# Side-chain substitutions in a minibinder against the chaperone modulator CbpM

The target was the chaperone modulator CbpM from Alphaproteobacteria.

Target sequence: MMRWTAAQIVAEVGSVTHERLTVMVENGWVSPAIGPEGPAFDVLDKARIRLLCQLSDDLELDDETMPVVLSLLDQLYGLRRELKAIGTAIDRQPESVKADIRSAYKAFLDE

Starting binder sequence: KKKKKKKKKEKKIARDFIKKIIKIVTDFQKNGDAKKAIKEFFEAMANYKKAIEAVGGEGSDVNKAALEFAAKLYELLVFLVL

This is the structural model for those sequences.
């Protein structure tokens, strides 16, 4: 599983400084795992940091707006995760069950 | 100098758009009016496209960031409507 140190994030994202990244972690804007060399960021953390830096630094969104952005993004990623889990559970079913689900779904779309 | 002036315009246009679509989605979360939310989202997108084109900002990093976030918010809006 790929993980980046804070120094690697700063080098790869390019728009974030070490000081800024530290503040983001301290404020809970990103919550990396804790590794032997400090924070260990995964691919989702990296993508989140990139987007938040674009919105905060490039667009200069105010302090009232950033918490709302974070809440909305958390809701989206939570829903994506649940949908993926449902898809995985369906994939594990016998083919006859999957076929029934497919037929029901197509009938729903045709309504 | 002229680059800086153009970038400032692009930032303001994108910032106003981002705030608008955030409000559209959060208002939907409070009132549940899906038709209003979807209509206003498309209107905001159309208005933004006109504004960013008027300043020649279609290729900017600011426009890319705004559209990426807008796509995420639209995805969330669709999930919440369902």
């Amino acid at each position: 599983m790929m993980r980046w140190t804070a120094a690697q994030i700063v080098a790869e994202v390019g728009s974030v400084t070490h000081e800024r990244l530290t503040v983001m972690v301290e404020n809970g804007w990103v919550s990396p795992a804790i590794g032997p060399e400090g924070p260990a960021f995964d691919v989702l953390d990296k993508a989140r940091i990139r987007l938040l830096c674009q919105l905060s630094d490039d667009l200069e969104l105010d302090d009232e707006t950033m918490p709302v952005v974070l809440s909305l993004l958390d809701q989206l990623y939570g829903l994506r995760r649940e949908l993926k889990a449902i898809g995985t559970a369906i994939d594990r079913q016998p083919e006859s069950v999957k076929a029934d689900i497919r037929s029901a779904y197509k009938a729903f779309l045709d309504e | 100098k002229k680059k800086k002036k153009k970038k400032k315009k692009e930032k303001k246009i994108a910032r106003d758009f981002i705030k608008k679509i955030i409000k559209i989605v959060t208002d939907f979360q409070k009132n549940g009016d899906a038709k209003k939310a979807i209509k206003e989202f498309f209107e905001a997108m159309a208005n933004y496209k006109k504004a960013i084109e008027a300043v020649g900002g279609e290729g900017s990093d600011v426009n890319k960031a705004a559209l990426e976030f807008a796509a995420k918010l639209y995805e969330l809006l669709v999930f919440l409507v369902l």

All structures and outcomes described here came from computation, and none reflects a measured affinity.

## The binder's third helix and the target's Asp58 to Asp62 segment

The first step changed valine 62 to alanine in the binder's third helix, and the variant came out ahead of the starting design in the prediction. The valine had packed against target Leu59, whereas the alanine only grazed Asp58 and Leu59. The binder's first helix, however, gained contacts: Lys11 hydrogen-bonded to the backbone of target Asp57 and lay against Glu60, while Ile18 reached Leu59. The smaller side chain may have let this stretch of the target settle closer. The variant became the incumbent, the design against which further changes were judged.

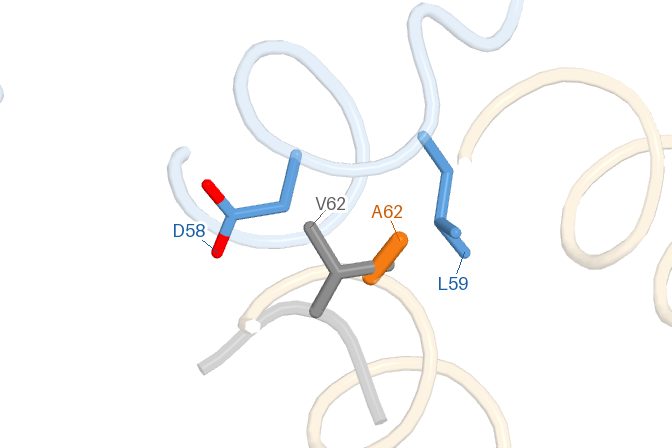
Binder valine 62 to alanine beside target Asp58 and Leu59, with the old side chain in gray, the new one in orange and target residues in blue. Dashes in these pictures mark polar contacts in a single prediction; the discussion ignores those that don't recur across predictions.

Changing lysine 19 to leucine in the first helix left the prediction essentially level. The leucine preserved the packing against target Leu61 but could not maintain the salt bridge to Asp62, and binder Arg15 gained contact with Leu59. That salt bridge appeared dispensable, and the incumbent was retained.

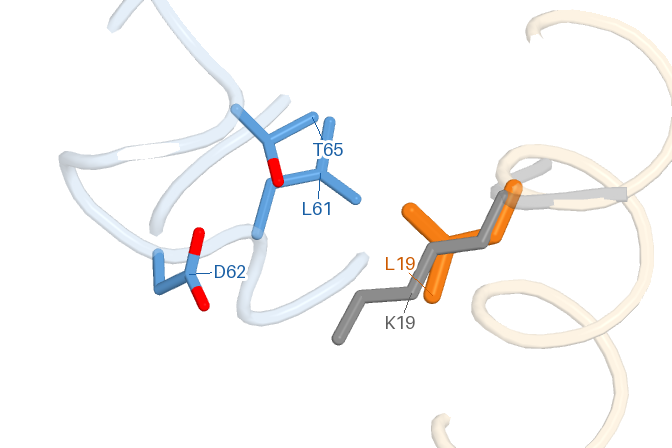
Binder lysine 19 to leucine, with target Leu61, Asp62 and Thr65.

The next step combined alanine 65 to threonine with lysine 72 to glutamate, both in the third helix, and came out ahead. Where the alanine had rested only on target Leu59, the threonine also packed against Gln54, Leu55 and Asp58 and hydrogen-bonded to Asp58. Glu72 gave up the lysine's contacts with target Leu51 and Leu73, kept Leu76 and formed a salt bridge with Arg80. Both a small hydroxyl-bearing residue beside an acid and a negative charge beside an arginine made chemical sense, but their contributions could not be separated. Both were carried forward.

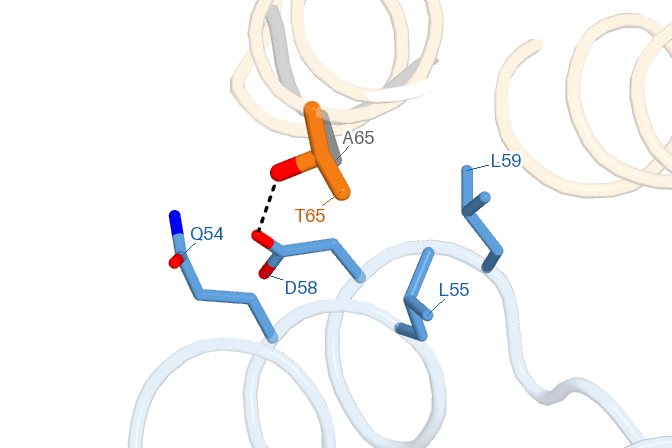
Binder alanine 65 to threonine, with target Gln54, Leu55, Asp58 and Leu59.

Substituting aspartate 61 to lysine made no appreciable difference to the prediction. The binder's aspartate had sat near the like charge of target Asp58, and the lysine packed against that residue instead. The apparent repulsion was probably a minor cost, so Asp61 stayed.

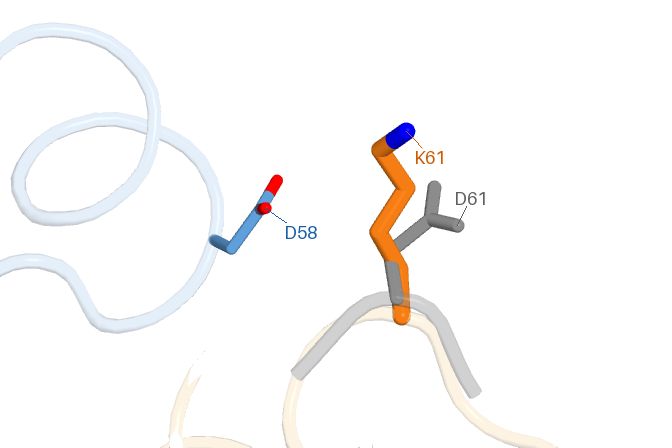
Binder aspartate 61 to lysine, with target Asp58.

## Along the target's leucine-rich helix

A variant pairing glutamate 68 to leucine with phenylalanine 79 to valine fell behind the incumbent. Binder position 68 stayed peripheral, brushing target Gln54 before and both Leu51 and Gln54 afterwards. The phenylalanine had spanned target Leu76, Leu79 and Leu83, but the valine reached only Leu79. The binder also lost the Glu72 salt bridge to Arg80 and the packing of Lys19 on Leu61. The setback could not be assigned to either substitution alone, and neither was kept.

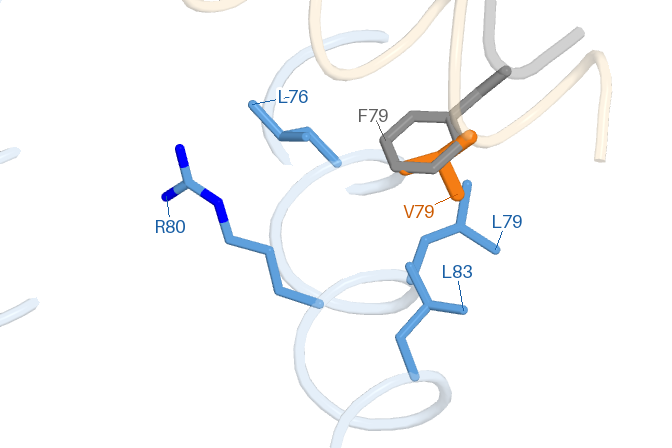
Binder phenylalanine 79 to valine, with target Leu76, Leu79, Arg80 and Leu83.

Lysine 8 to valine, threonine 65 to glycine and leucine 76 to phenylalanine together came out far behind, with no reliable placement of the binder on the target. Binder Lys8 had made no persistent contact, but Thr65 had engaged the surface around target Asp58, and binder Leu76 had nestled against target Leu72, Gln75 and Leu76. Glycine would remove the threonine's contacts and might loosen the helix, while an aromatic ring might crowd the leucine's site. These remained conjectures, and the variant was discarded.

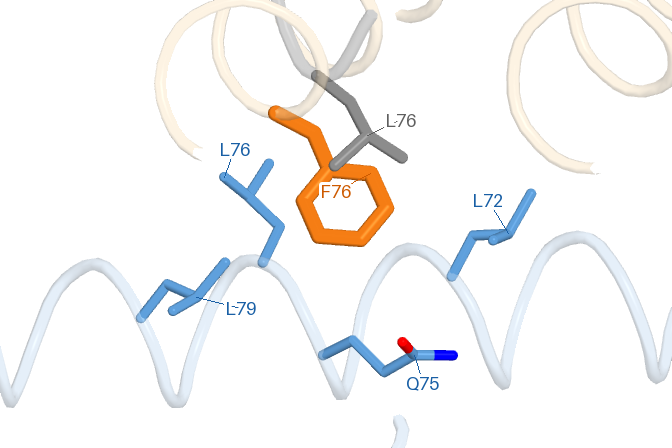
Binder leucine 76 to phenylalanine, with target Leu72, Gln75, Leu76 and Leu79.

## Charged and polar contacts at the two ends of the interface

With lysine 11 to alanine, the design held even with the incumbent. The lysine had hydrogen-bonded to the backbone of target Asp57, packed against Asp58 and Glu60, and formed a salt bridge with Glu60. The alanine merely skimmed Asp58 and Leu59. Binder Lys8, a helical turn away, took over the salt bridge, which may explain why so much contact could be spared. Lys11 was retained.

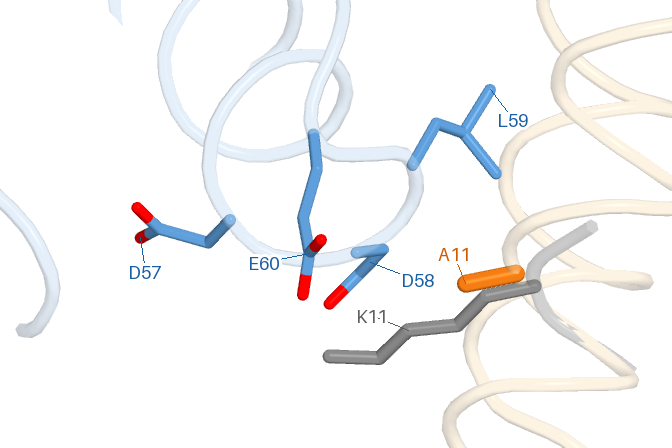
Binder lysine 11 to alanine, with target Asp57, Asp58, Leu59 and Glu60.

The prediction placed lysine 8 to tyrosine, combined with glutamate 75 to glycine, behind the incumbent. Neither residue at binder position 8 held a lasting contact. Glu75 had packed against target Leu76 and paired with Arg80, whereas the glycine hardly met Leu76 and offered no charge. Binder Ile22 gained target Val68, but Lys11 lost its backbone hydrogen bond and its packing. Losing the acid and placing glycine in a helix were plausible costs, though not isolated ones. Both substitutions were dropped.

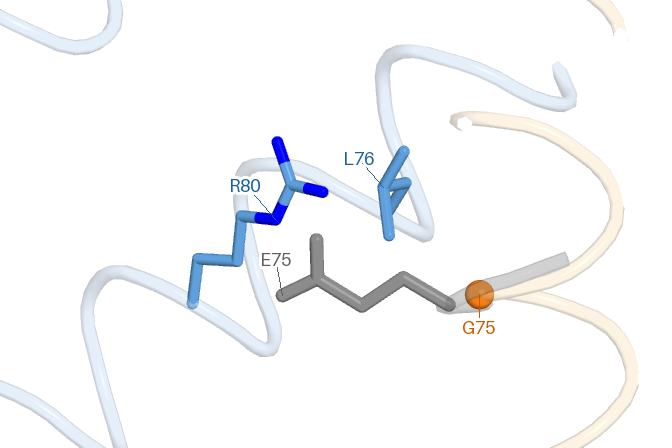
Binder glutamate 75 to glycine, with target Leu76 and Arg80.

Alanine 14 to lysine and arginine 15 to tyrosine, made together in the first helix, left the design far behind and without a dependable binding geometry. Ala14 had lain just within reach of target Leu59. Arg15 had hydrogen-bonded to the Leu59 backbone, formed a salt bridge with Glu60 and packed against Leu61. Tyrosine could not supply the positive charge suited to this acidic loop, although the new lysine might also have interfered. The incumbent stood.

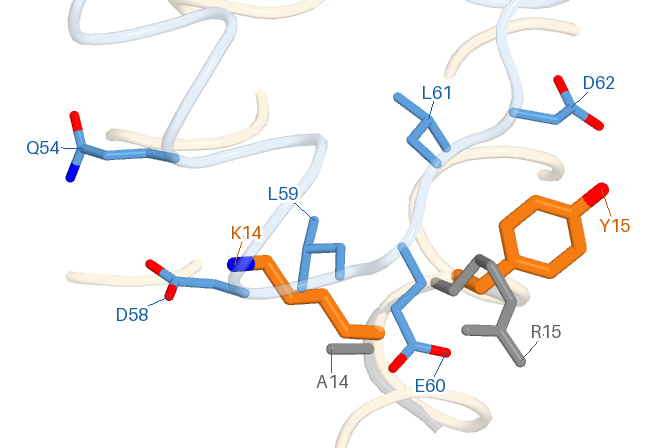
Binder arginine 15 to tyrosine and alanine 14 to lysine, with the variant laid onto the earlier design's pose beside target Gln54, Asp58, Leu59, Glu60, Leu61 and Asp62.

## Hydrophobic side chains on the binder's third helix

Phenylalanine 79 to proline came out neither ahead nor behind. Like the earlier valine, proline kept target Leu79 and relinquished Leu76 and Leu83, and binder Lys19 again lost Leu61. In exchange, binder Thr65 hydrogen-bonded to Gln54, and binder Leu80 packed against target Tyr105 and hydrogen-bonded to it through the backbone. The ring was therefore not essential, perhaps because of this compensation, and its removal alone need not have explained the valine variant's setback. Phe79 stayed.

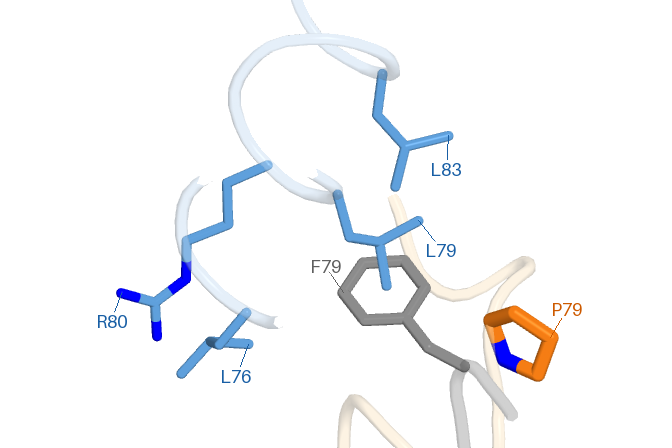
Binder phenylalanine 79 to proline, with target Leu76, Leu79, Arg80 and Leu83.

Joining aspartate 61 to tryptophan with phenylalanine 69 to tyrosine put the design far behind, and no trustworthy complex emerged. Binder Asp61 had lain near target Asp58, while Phe69 had occupied a hydrophobic patch formed by target Leu55, Val69 and Leu73. A hydroxyl might have been hard to accommodate there, or the tryptophan might have been too bulky for its site. The pair was rejected.

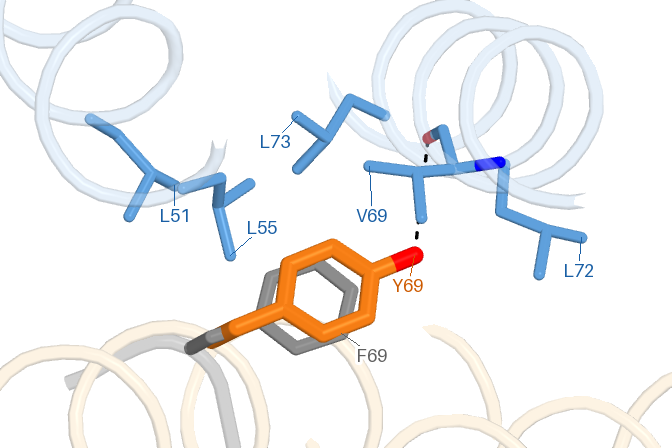
Binder phenylalanine 69 to tyrosine, with target Leu51, Leu55, Val69, Leu72 and Leu73.

Phenylalanine 69 to leucine, on its own, came out far ahead in the prediction. The leucine kept target Val69 and Leu73 but no longer reached Leu55. Contacts along the binder's first helix shifted: Ile22 now packed against target Val68 and Val69, and Val25 against Leu72, while Ile18 lost Leu59 and Leu61 and Lys19 lost Leu61. The ring may have been propping the surfaces apart, with the smaller leucine letting the first helix meet the target's hydrophobic face. This variant became the incumbent.

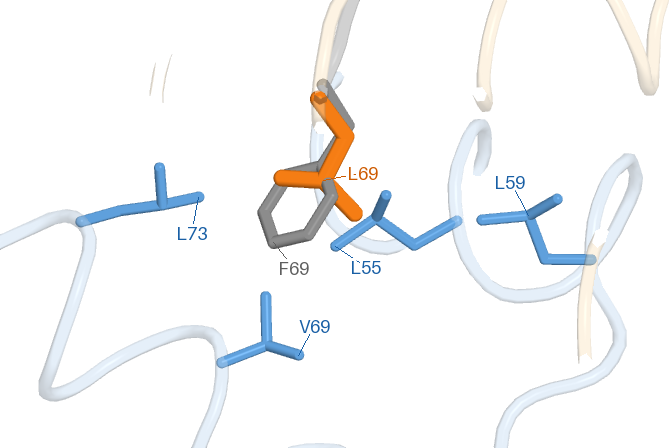
Binder phenylalanine 69 to leucine, with target Leu55, Leu59, Val69 and Leu73.

The following step made three substitutions, alanine 66 to leucine, glutamate 72 to isoleucine and glutamate 75 to tyrosine, and finished far behind, with the binder's position unresolved. Ala66 had only brushed target Leu59. Both glutamates had packed against target Leu76 and formed salt bridges with Arg80, and Glu72 had also contacted Leu73. Depriving Arg80 of its acidic partners was a likely cost, although crowding at position 66 could have contributed. None was kept.

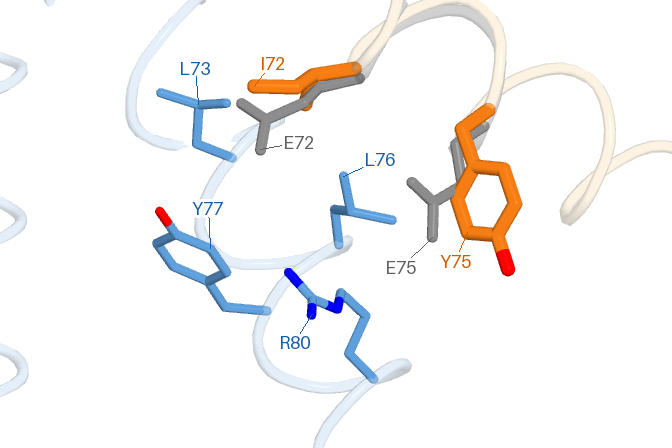
Binder glutamate 72 to isoleucine and glutamate 75 to tyrosine, with target Leu73, Leu76, Tyr77 and Arg80.

## The rim of the interface and positions outside it

Aspartate 61 to arginine tied with the incumbent. The arginine replaced the like-charge pairing with packing and a salt bridge to target Asp58. Together with the lysine result, this suggested that charge at this binder position mattered little, and Asp61 again remained.

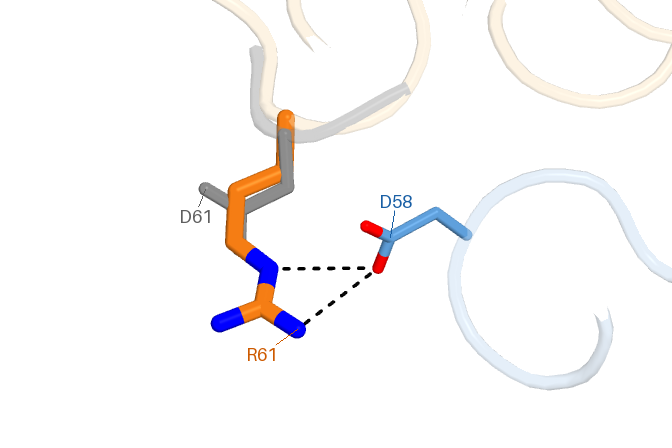
Binder aspartate 61 to arginine, with target Asp58.

Nor did alanine 14 to glycine move the prediction noticeably. Both residues made only glancing contact with target Leu59, although binder Ile22 lost its packing against Val69. The methyl group seemed to contribute little, and the incumbent was unchanged.

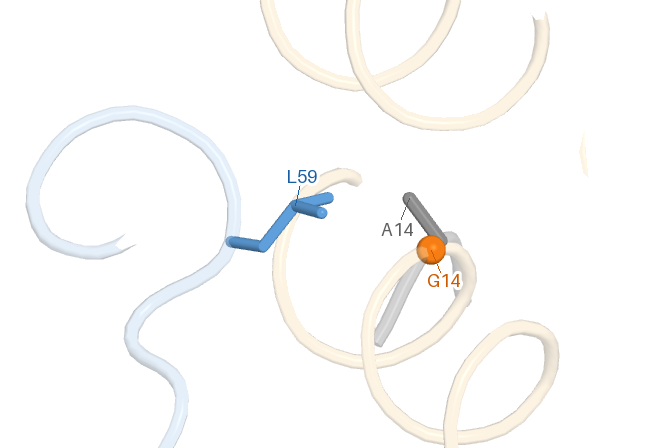
Binder alanine 14 to glycine, with target Leu59.

Lysine 1 to serine at the binder's N terminus, isoleucine 21 to alanine in the first helix and phenylalanine 42 to lysine in the second came out ahead as a group. None of these positions contacted the target consistently, before or after. Elsewhere, binder Ile18 regained target Leu59 and Glu72 hydrogen-bonded to Tyr77. An indirect adjustment of the helical bundle was possible, but the contacts did not reveal how the gain arose. All three entered the incumbent.

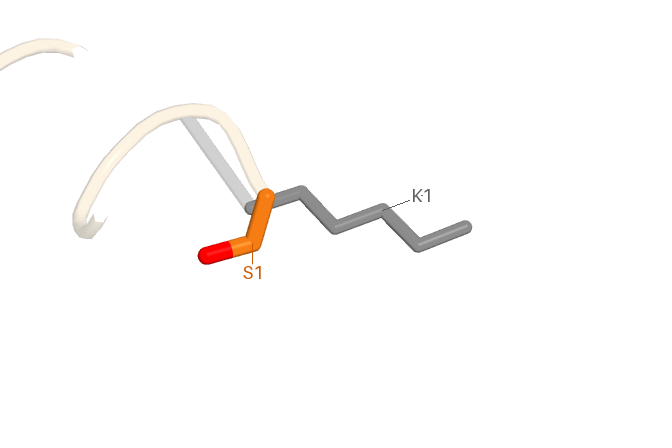
Binder lysine 1 to serine, with no target residue close enough to be drawn.

## The target's loop and Arg80

Alanine 14 to tyrosine, lysine 19 to histidine and glutamate 72 to methionine jointly came out behind. Tyr14 packed against target Leu59 and hydrogen-bonded to the Asp58 backbone, while His19 traded the Asp62 salt bridge for a hydrogen bond to target Thr65. Met72 kept target Leu73 and Leu76 but lost the bonds to Tyr77 and Arg80. Binder Arg15 gained a hydrogen bond to the Glu60 backbone and Leu69 reached Leu55, but Arg15 lost its packing on Leu59, and Lys11 its contacts with Asp57 and Asp58. Because the Asp62 salt bridge had been expendable earlier, the lost glutamate or the tyrosine's bulk seemed likelier causes. The incumbent was retained.

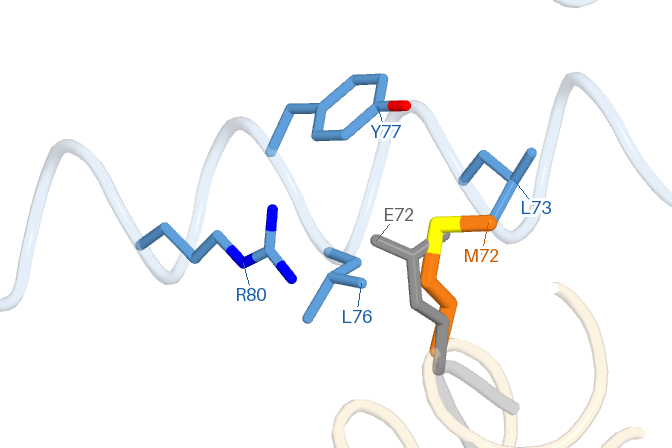
Binder glutamate 72 to methionine, with target Leu73, Leu76, Tyr77 and Arg80.

## The resulting complex

The best design carried Ser1, Ala21, Lys42, Ala62, Thr65, Leu69 and Glu72 in place of the original residues. It came out far ahead of the starting design, and its interface was predicted with confidence.

Final binder sequence: SKKKKKKKKEKKIARDFIKKAIKIVTDFQKNGDAKKAIKEFKEAMANYKKAIEAVGGEGSDANKTALELAAELYELLVFLVL

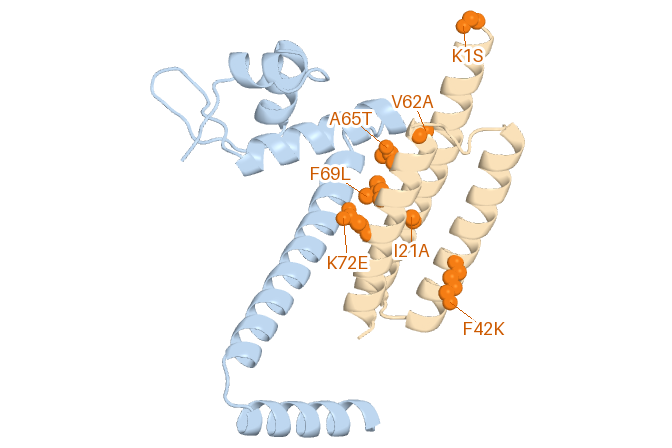
The whole final complex, with the target in pale blue, the binder in pale orange and the side chains that differ from the start as orange spheres.

## What the predictions favored against CbpM

The predictions favored moderately sized nonpolar side chains against the target's hydrophobic face at Val68, Val69, Leu72, Leu73 and Leu76. Binder Ile22, Val25, Leu69, Leu73 and Leu76 covered this surface, with Ile18 on target Leu59 and the more replaceable Phe79 at the far end. The clearest evidence concerned size: leucine was strongly preferred to phenylalanine at binder position 69, and alanine to valine at 62.

Around this core, the favored designs placed glutamates at binder positions 72 and 75 opposite target Arg80, threonine at 65 beside Gln54 and Asp58, and arginine at 15 against the Leu59 backbone and Glu60. Support for these choices came only from combined substitutions. By contrast, the side chains at binder positions 11 and 19 and the charge at 61 could each be altered with little predicted effect.

The changes to avoid, on this evidence, were stripping away the acids facing Arg80, removing Thr65 or Arg15, and forcing aromatic rings into binder positions 69 and 76, though most of these were tested only alongside other substitutions. Additional salt bridges at the rim were not enough to improve a design, and the predictions appeared to depend more on how well both binder helices fitted the target together.